Side-chain choices for a minibinder against a bacterial DNA-binding protein

This site on a bacterial DNA-binding protein poses a mixed chemical problem. Hydrophobic side chains on helices and strands lie alongside threonines, charged residues and glycine-containing loops, so a binder has to cover nonpolar surface without stranding polar groups away from water. The binder here is a helical protein of 84 residues.

Target sequence: MTKADVVNIIANATGLTKVETEAVVNGFISTIRDALKEGNGIEIRGFGTFKVREKRPRVARNPRTGEKVNIPNKFVPIFKPSKELKNLVDNQHKRL

Starting binder: SMERFIKNLAEDPNAEENVREAGKKLLEAYRSYMRNPYGMRSIFIELRDEALSLYLSTSSPQSKIVAIILLLALAVLAIRAPKS

In silico complex, binder last:
């Protein structure tokens, strides 16, 4: 499923034009991206939280040479699903 | 449920007060719709247009996200509401 497919689904559900819907979908994506770039989280209750996580610096060894490599700190975007979303997915796949 | 979903938007402490107020208007309109859906289409359209205005005017990322969600929920409700 692509962004264009998502736009079509939402346009059909809302009665908005495809142009209007694409603008809203792009606005949603860019708002999250820009918030994460600034280090701000976005919480959507019932769905999950977008935030930035720091991976601590560490020392590892090159498996080919055995040489020490300093792995610097890294900041990564993450999504933490809500309990509701986790349960929804788990229950659907367990099928009673 | 749709009501609980809307309530969560109306009570988001990280959103600006005007966005929370728009969420409370949606919650009240939704409760009225569930009691009697006749005549509610225009109210959802008005609230949808308010949510769009809030999205465009706020600089708060959390408020922008809540306003977008309100906009989409209101658009769906407007199309589902019976024509007068």
């Amino acid at each position: 499923m692509t962004k264009a497919d998502v736009v079509n689904i939402i346009a059909n559900a809302t009665g908005l034009t495809k142009v209007e819907t694409e603008a809203v979908v792009n606005g949603f994506i860019s708002t999250i991206r820009d918030a994460l770039k600034e280090g701000n989280g976005i919480e959507i209750r019932g769905f999950g939280t977008f935030k930035v996580r720091e991976k601590r610096p560490r020392v590892a060894r090159n498996p080919r040479t055995g040489e020490k490599v300093n792995i610097p700190n890294k900041f990564v975007p993450i999504f933490k699903p809500s309990k509701e979303l986790k349960n929804l997915v788990d229950n659907q796949h367990k099928r009673l | 449920s749709m009501e609980r979903f809307i309530k969560n938007l109306a009570e988001d402490p990280n959103a600006e007060e005007n966005v929370r107020e728009a969420g409370k208007k949606l919650l009240e309109a939704y409760r009225s719709y569930m009691r009697n859906p006749y005549g509610m289409r225009s109210i959802f359209i008005e609230l949808r247009d308010e949510a769009l205005s809030l999205y465009l005017s706020t600089s708060s990322p959390q408020s922008k996200i809540v306003a977008i969600i309100l906009l989409l929920a209101l658009a769906v409700l407007a199309i589902r509401a019976p024509k007068s």

All structures and substitution effects described here are computed predictions, not measurements. Each mutant is made from, and compared with, the baseline, meaning the best design so far.

1. Q62→M + L71→R. Both positions are on binder helix 4, where Q62 hydrogen-bonds to the backbone of target E43 and L71 rests against target V24. By the model, this mutant is far less likely to bind. No reliable binding arrangement emerges, so there are no new contacts to read. Methionine lacks glutamine's hydrogen-bonding amide, and arginine brings charge to a nonpolar contact; either could be responsible.

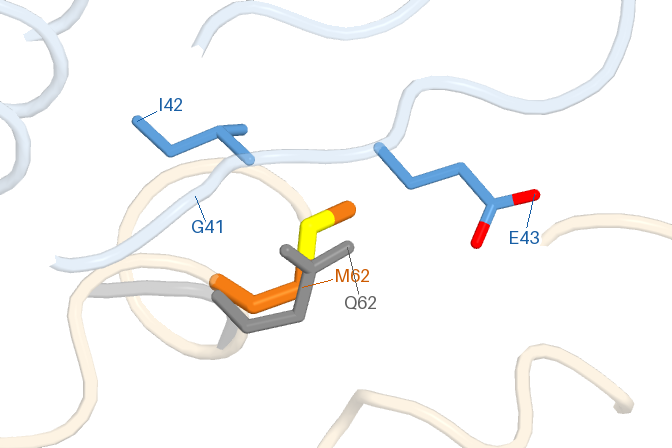
Q62→M near target G41, I42 and E43, with the old side chain in gray, the new one in orange and target residues in blue. Only one of the repeated predictions is pictured each time, with dashes for its possible hydrogen bonds; the discussion ignores those that don't recur across predictions.

2. N14→E + Y55→I. Binder N14, in a loop, grazes target E43, while Y55 on helix 3 just reaches target G27 and T31. The model makes binding much less likely and cannot place the binder with confidence. The new glutamate may repel target E43, or the smaller, branched isoleucine may disturb packing around helix 3.

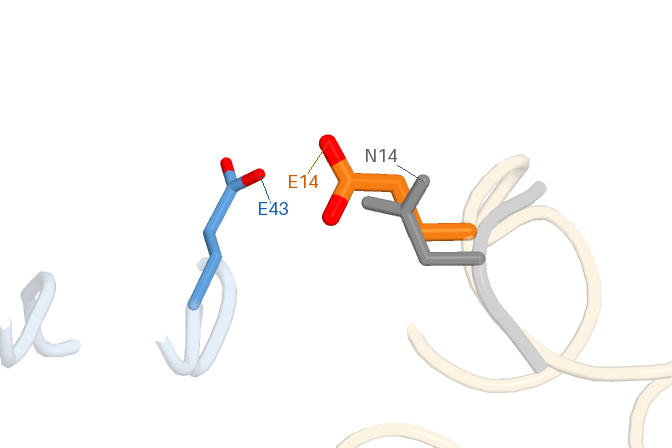
N14→E beside target E43.

3. Q62→H + A75→H. Binder Q62 makes the backbone hydrogen bond to target E43, and A75, further along helix 4, sits against target T14. This pair is also far less likely to bind in the prediction, and its pose is uncertain. Histidine may miss the bonding geometry of glutamine, or it may be too bulky for the space alanine occupies.

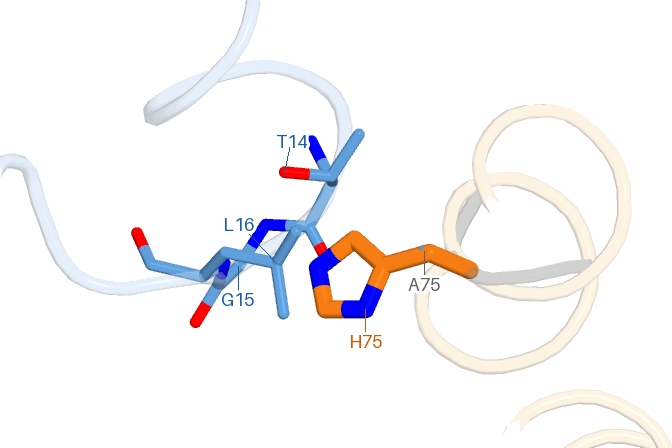
A75→H overlaid on the baseline pose, with target T14, G15 and L16.

4. K64→M + L71→V. On binder helix 4, K64 lies against target T31 and L71 against target V24. The computed likelihood of binding falls sharply, leaving no dependable complex. Methionine keeps a long chain but drops the charge, and valine stays hydrophobic but has less reach. Either loss might matter.

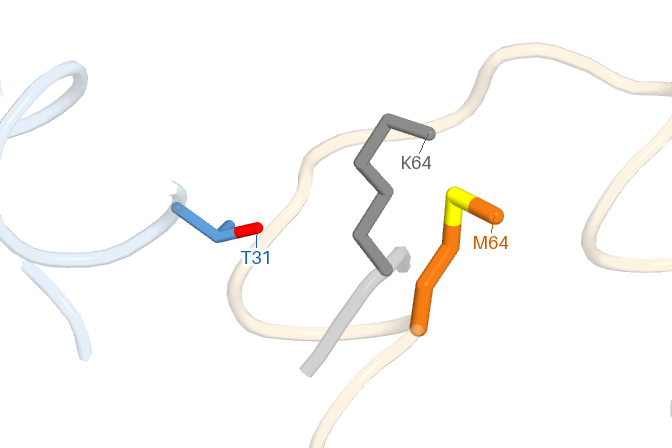
K64→M overlaid on the baseline pose, next to target T31.

5. K64→Y. This changes only the binder lysine that contacts target T31. The model finds the mutant much less likely to bind. With no trustworthy pose the cause is an inference, but a rigid ring may fit poorly where a flexible chain lay. The lysine's charge could also matter, since both methionine and tyrosine remove it.

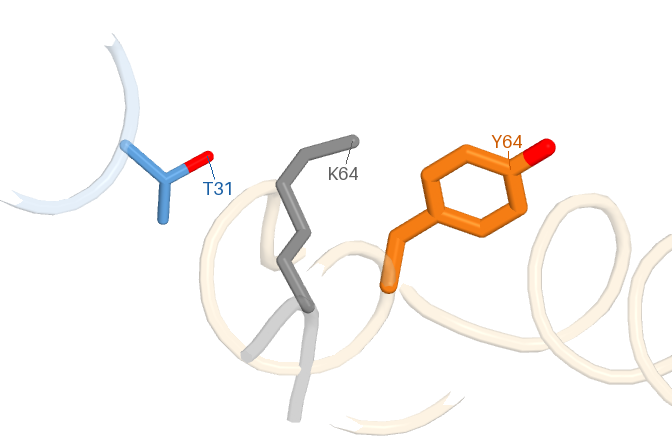
K64→Y overlaid on the baseline pose, next to target T31.

6. I65→L. Binder I65, on helix 4, nestles among target F28, T31, I32, I42 and I44, where helix meets strands. Binding becomes far less likely by the model, which no longer settles on a placement. Leucine matches isoleucine in size and is similarly hydrophobic, so this pocket probably selects for shape, including where the side chain branches.

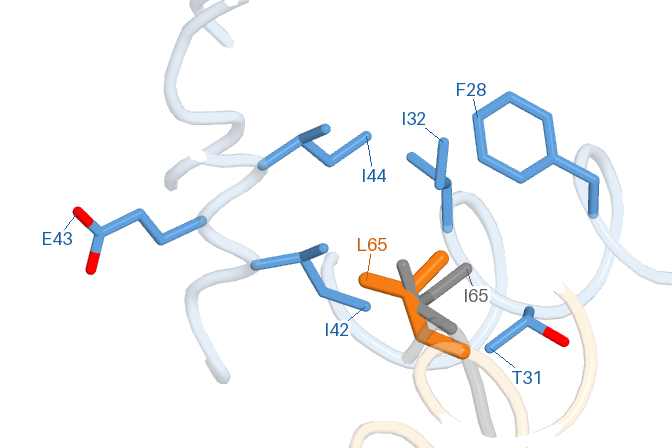
I65→L among target F28, T31, I32, I42, E43 and I44.

7. Y55→F. The tyrosine on binder helix 3 only brushes target G27 and T31. The mutant is predicted to be less likely to bind, though the drop is smaller than the preceding ones, and the starting design remains the baseline. Its pose is unresolved. Only the hydroxyl is removed, which suggests a useful polar role that the light contacts do not explain.

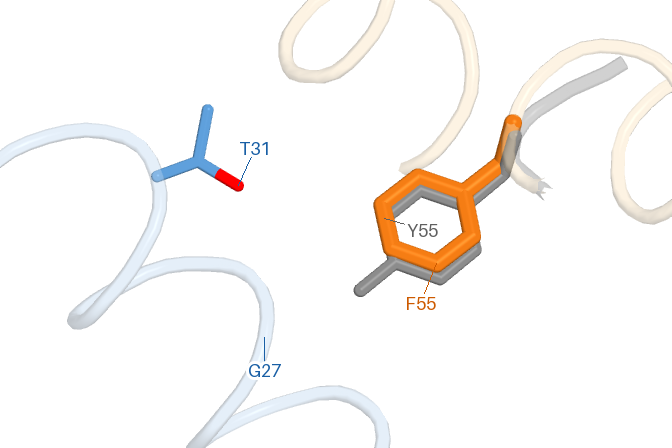
Y55→F near target G27 and T31.

8. I79→H. Binder I79, toward the end of helix 4, leans on target T14. By the model, this mutant is far more likely to bind, and it becomes the baseline. H79 keeps the T14 contact and reaches target G15, while binder A75 gains contact with target L16. The target helix gives way to a loop here, and a polar side chain plausibly suits that edge better than a purely hydrophobic one.

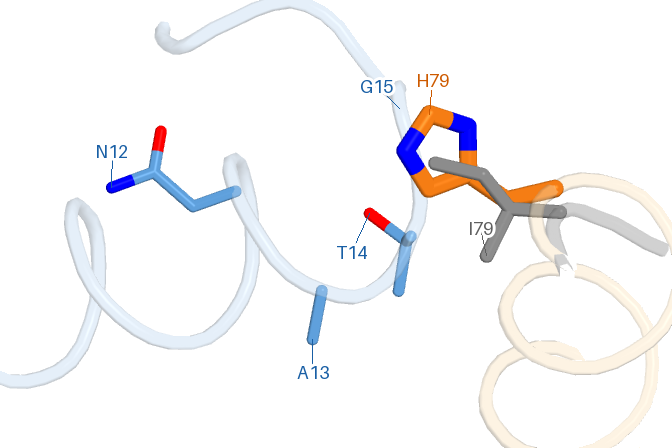
I79→H beside target N12, A13, T14 and G15.

9. S60→N + V76→E. Binder S60 is a loop residue with no persistent target contact, and V76 on helix 4 touches target A13 and T14 in the current baseline. The model rates the pair more likely to bind, so both substitutions carry forward. N60 still has no regular partner, E76 rests on A13 alone, and binder H79 now also meets A13. A better seating of the helix end could explain the gain, but an indirect effect of N60 is possible too.

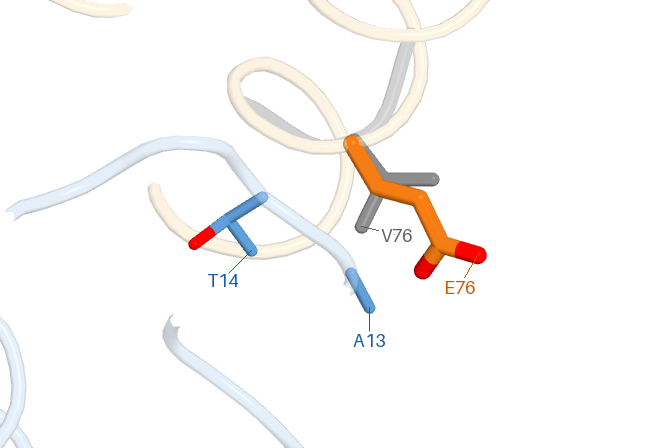
V76→E beside target A13 and T14.

10. F5→W + N8→Y. On binder helix 1, F5 has no consistent contact with the target, and N8 lies against target R45. Binding is more likely in the prediction, and both substitutions join the baseline. W5 covers target G46 and F47, while Y8 contacts target R45, G46 and E84 and hydrogen-bonds to E84. The larger aromatics seem to span a gap to this part of the target, although their separate contributions are unknown.

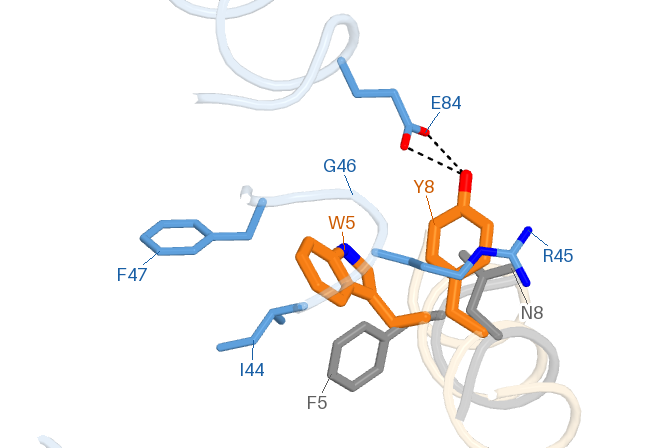
F5→W + N8→Y with target I44, R45, G46, F47 and E84.

11. Y8→D + H79→A. Binder Y8 engages target R45, G46 and E84, and H79 lies across target A13, T14 and G15. The result is much less likely to bind, according to the model. D8 retains only R45, A79 merely skims A13 and T14, and binder W5 loses target G46 and F47. Shortening both side chains probably loosens separate regions of the interface at once, so neither takes the blame alone.

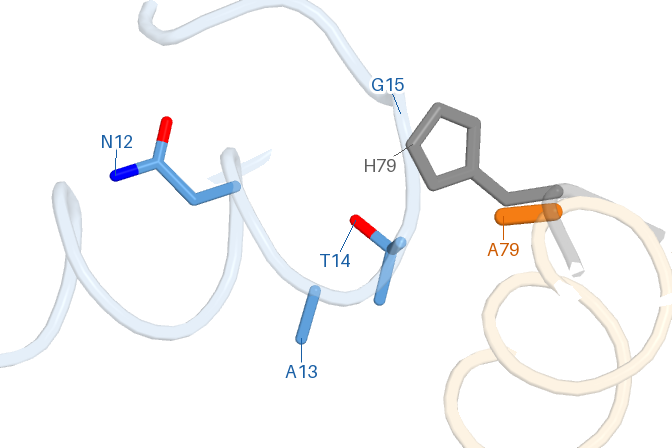
H79→A beside target N12, A13, T14 and G15.

12. N14→G + H79→Q. Binder N14 lightly touches target E43, while H79 contacts target A13, T14 and G15. The model finds this mutant about as likely to bind as the baseline, which is kept. G14 has no lasting target contact, and Q79 rests on T14 only. Unless the substitutions offset each other, polarity and adequate length at position 79 may matter more than histidine's wider contacts.

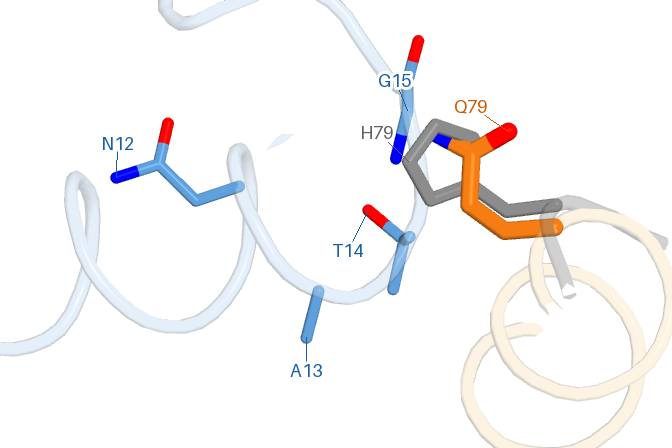
H79→Q beside target N12, A13, T14 and G15.

13. N14→K + Q62→R. Both binder residues meet target E43, N14 glancingly and Q62 through its hydrogen bond to the backbone. Predicted binding becomes far less likely, with no credible pose. Positive charges near a glutamate can look attractive, but a backbone hydrogen bond depends on distance and direction, which the longer arginine may not satisfy. Repulsion from target R45, or an effect of the lysine, is also possible.

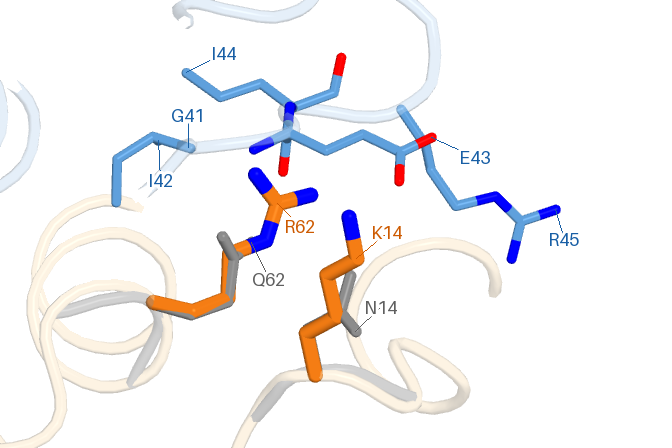
N14→K + Q62→R overlaid on the baseline pose, with target G41, I42, E43, I44 and R45.

14. N14→M. Here the binder loop residue that grazes target E43 changes alone. The modelled likelihood of binding is essentially unchanged, and the baseline stays. M14 makes only faint contact with target G41 and E43. Together with the glycine result, this suggests a peripheral position that accepts different neutral residues, while charged ones remain untested in isolation.

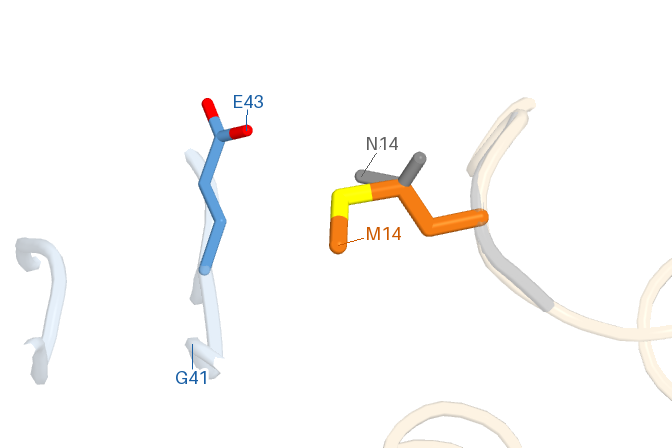
N14→M near target G41 and E43.

15. I65→Y. The binder isoleucine occupies the pocket formed by target F28, T31, I32, I42 and I44. With tyrosine, the design is far less likely to bind by the model, and no convincing complex forms. The large ring and its hydroxyl probably fit this mostly nonpolar space badly. As with leucine, a strict shape requirement would account for the result.

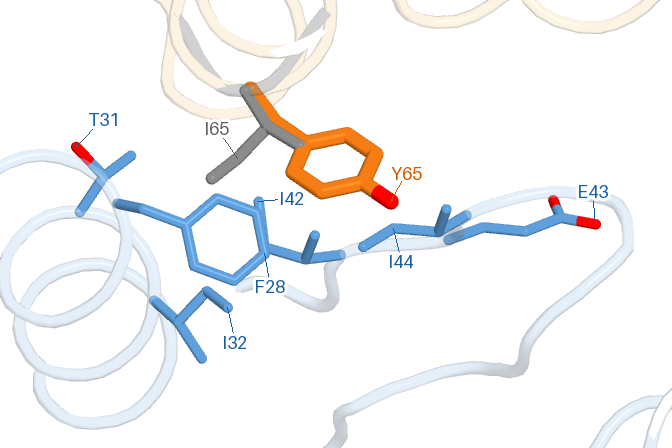
I65→Y overlaid on the baseline pose, among target F28, T31, I32, I42, E43 and I44.

16. I68→E + A75→L. On binder helix 4, I68 sits over target G27 and F28, and A75 lies against target T14 and L16. The model judges binding much less likely and leaves the orientation in doubt. Burying a carboxylate against phenylalanine would be costly, and leucine may crowd the alanine's space, as histidine may in mutant 3.

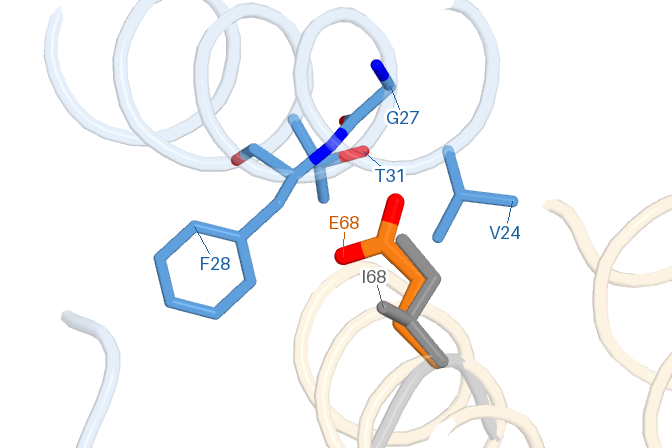
I68→E overlaid on the baseline pose, with target V24, G27, F28 and T31.

17. E76→S. Binder E76, on helix 4, contacts target A13. The mutant is about equally likely to bind in the prediction, so E76 stays. S76 only brushes target A13 and T14, which implies that neither glutamate's charge nor its length is essential. The gain in mutant 9 may instead come from replacing valine with something polar, or from N60.

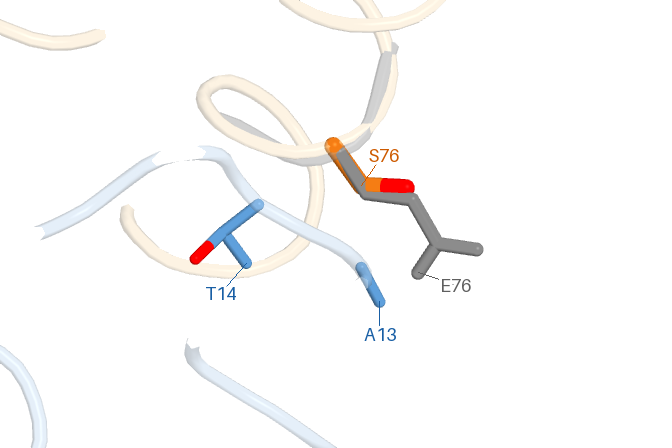
E76→S beside target A13 and T14.

The best design in the series is mutant 10, which differs from the start by F5→W + N8→Y + S60→N + V76→E + I79→H. By the model, it is far more likely to bind than the starting design, and its interface is predicted with confidence.

Final binder: SMERWIKYLAEDPNAEENVREAGKKLLEAYRSYMRNPYGMRSIFIELRDEALSLYLSTSNPQSKIVAIILLLALAELAHRAPKS

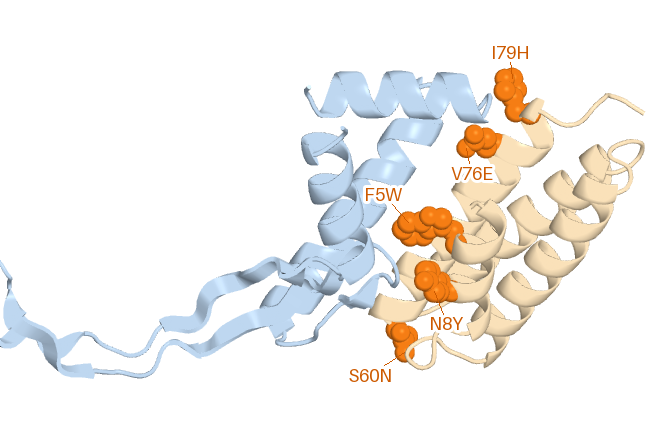
The whole final complex, with the target in pale blue, the binder in pale orange and side chains that differ from the start as orange spheres.

The predictions favor a closely fitted, largely nonpolar face on binder helix 4. Its center is I65, in the pocket around target F28, I32, I42 and I44. Binder I68 covers target G27 and F28, L71 and L72 meet V24, P61 meets A35, and the small A75 fits against T14 and L16. Beside these, binder K64 lies on target T31 and Q62 hydrogen-bonds to the E43 backbone. The evidence is most direct for positions 64 and 65, because 62, 68, 71 and 75 change only in pairs, and 61 and 72 are never varied.

Around that core, the predictions favor histidine, or possibly glutamine, at binder position 79 near target T14, and tyrosine over phenylalanine at 55. On helix 1 they favor the large aromatics W5 and Y8 together, reaching target R45, G46, F47 and E84, with binder R4 forming a salt bridge to E84. Binder position 76 accepts glutamate or serine, and 14 tolerates the neutral residues tried. The changes to avoid are reshaping I65, putting tyrosine at 64 and shortening 8 and 79 together. With less certainty, the same goes for replacing Q62, enlarging A75, shortening L71 and placing charge at 68 or 71.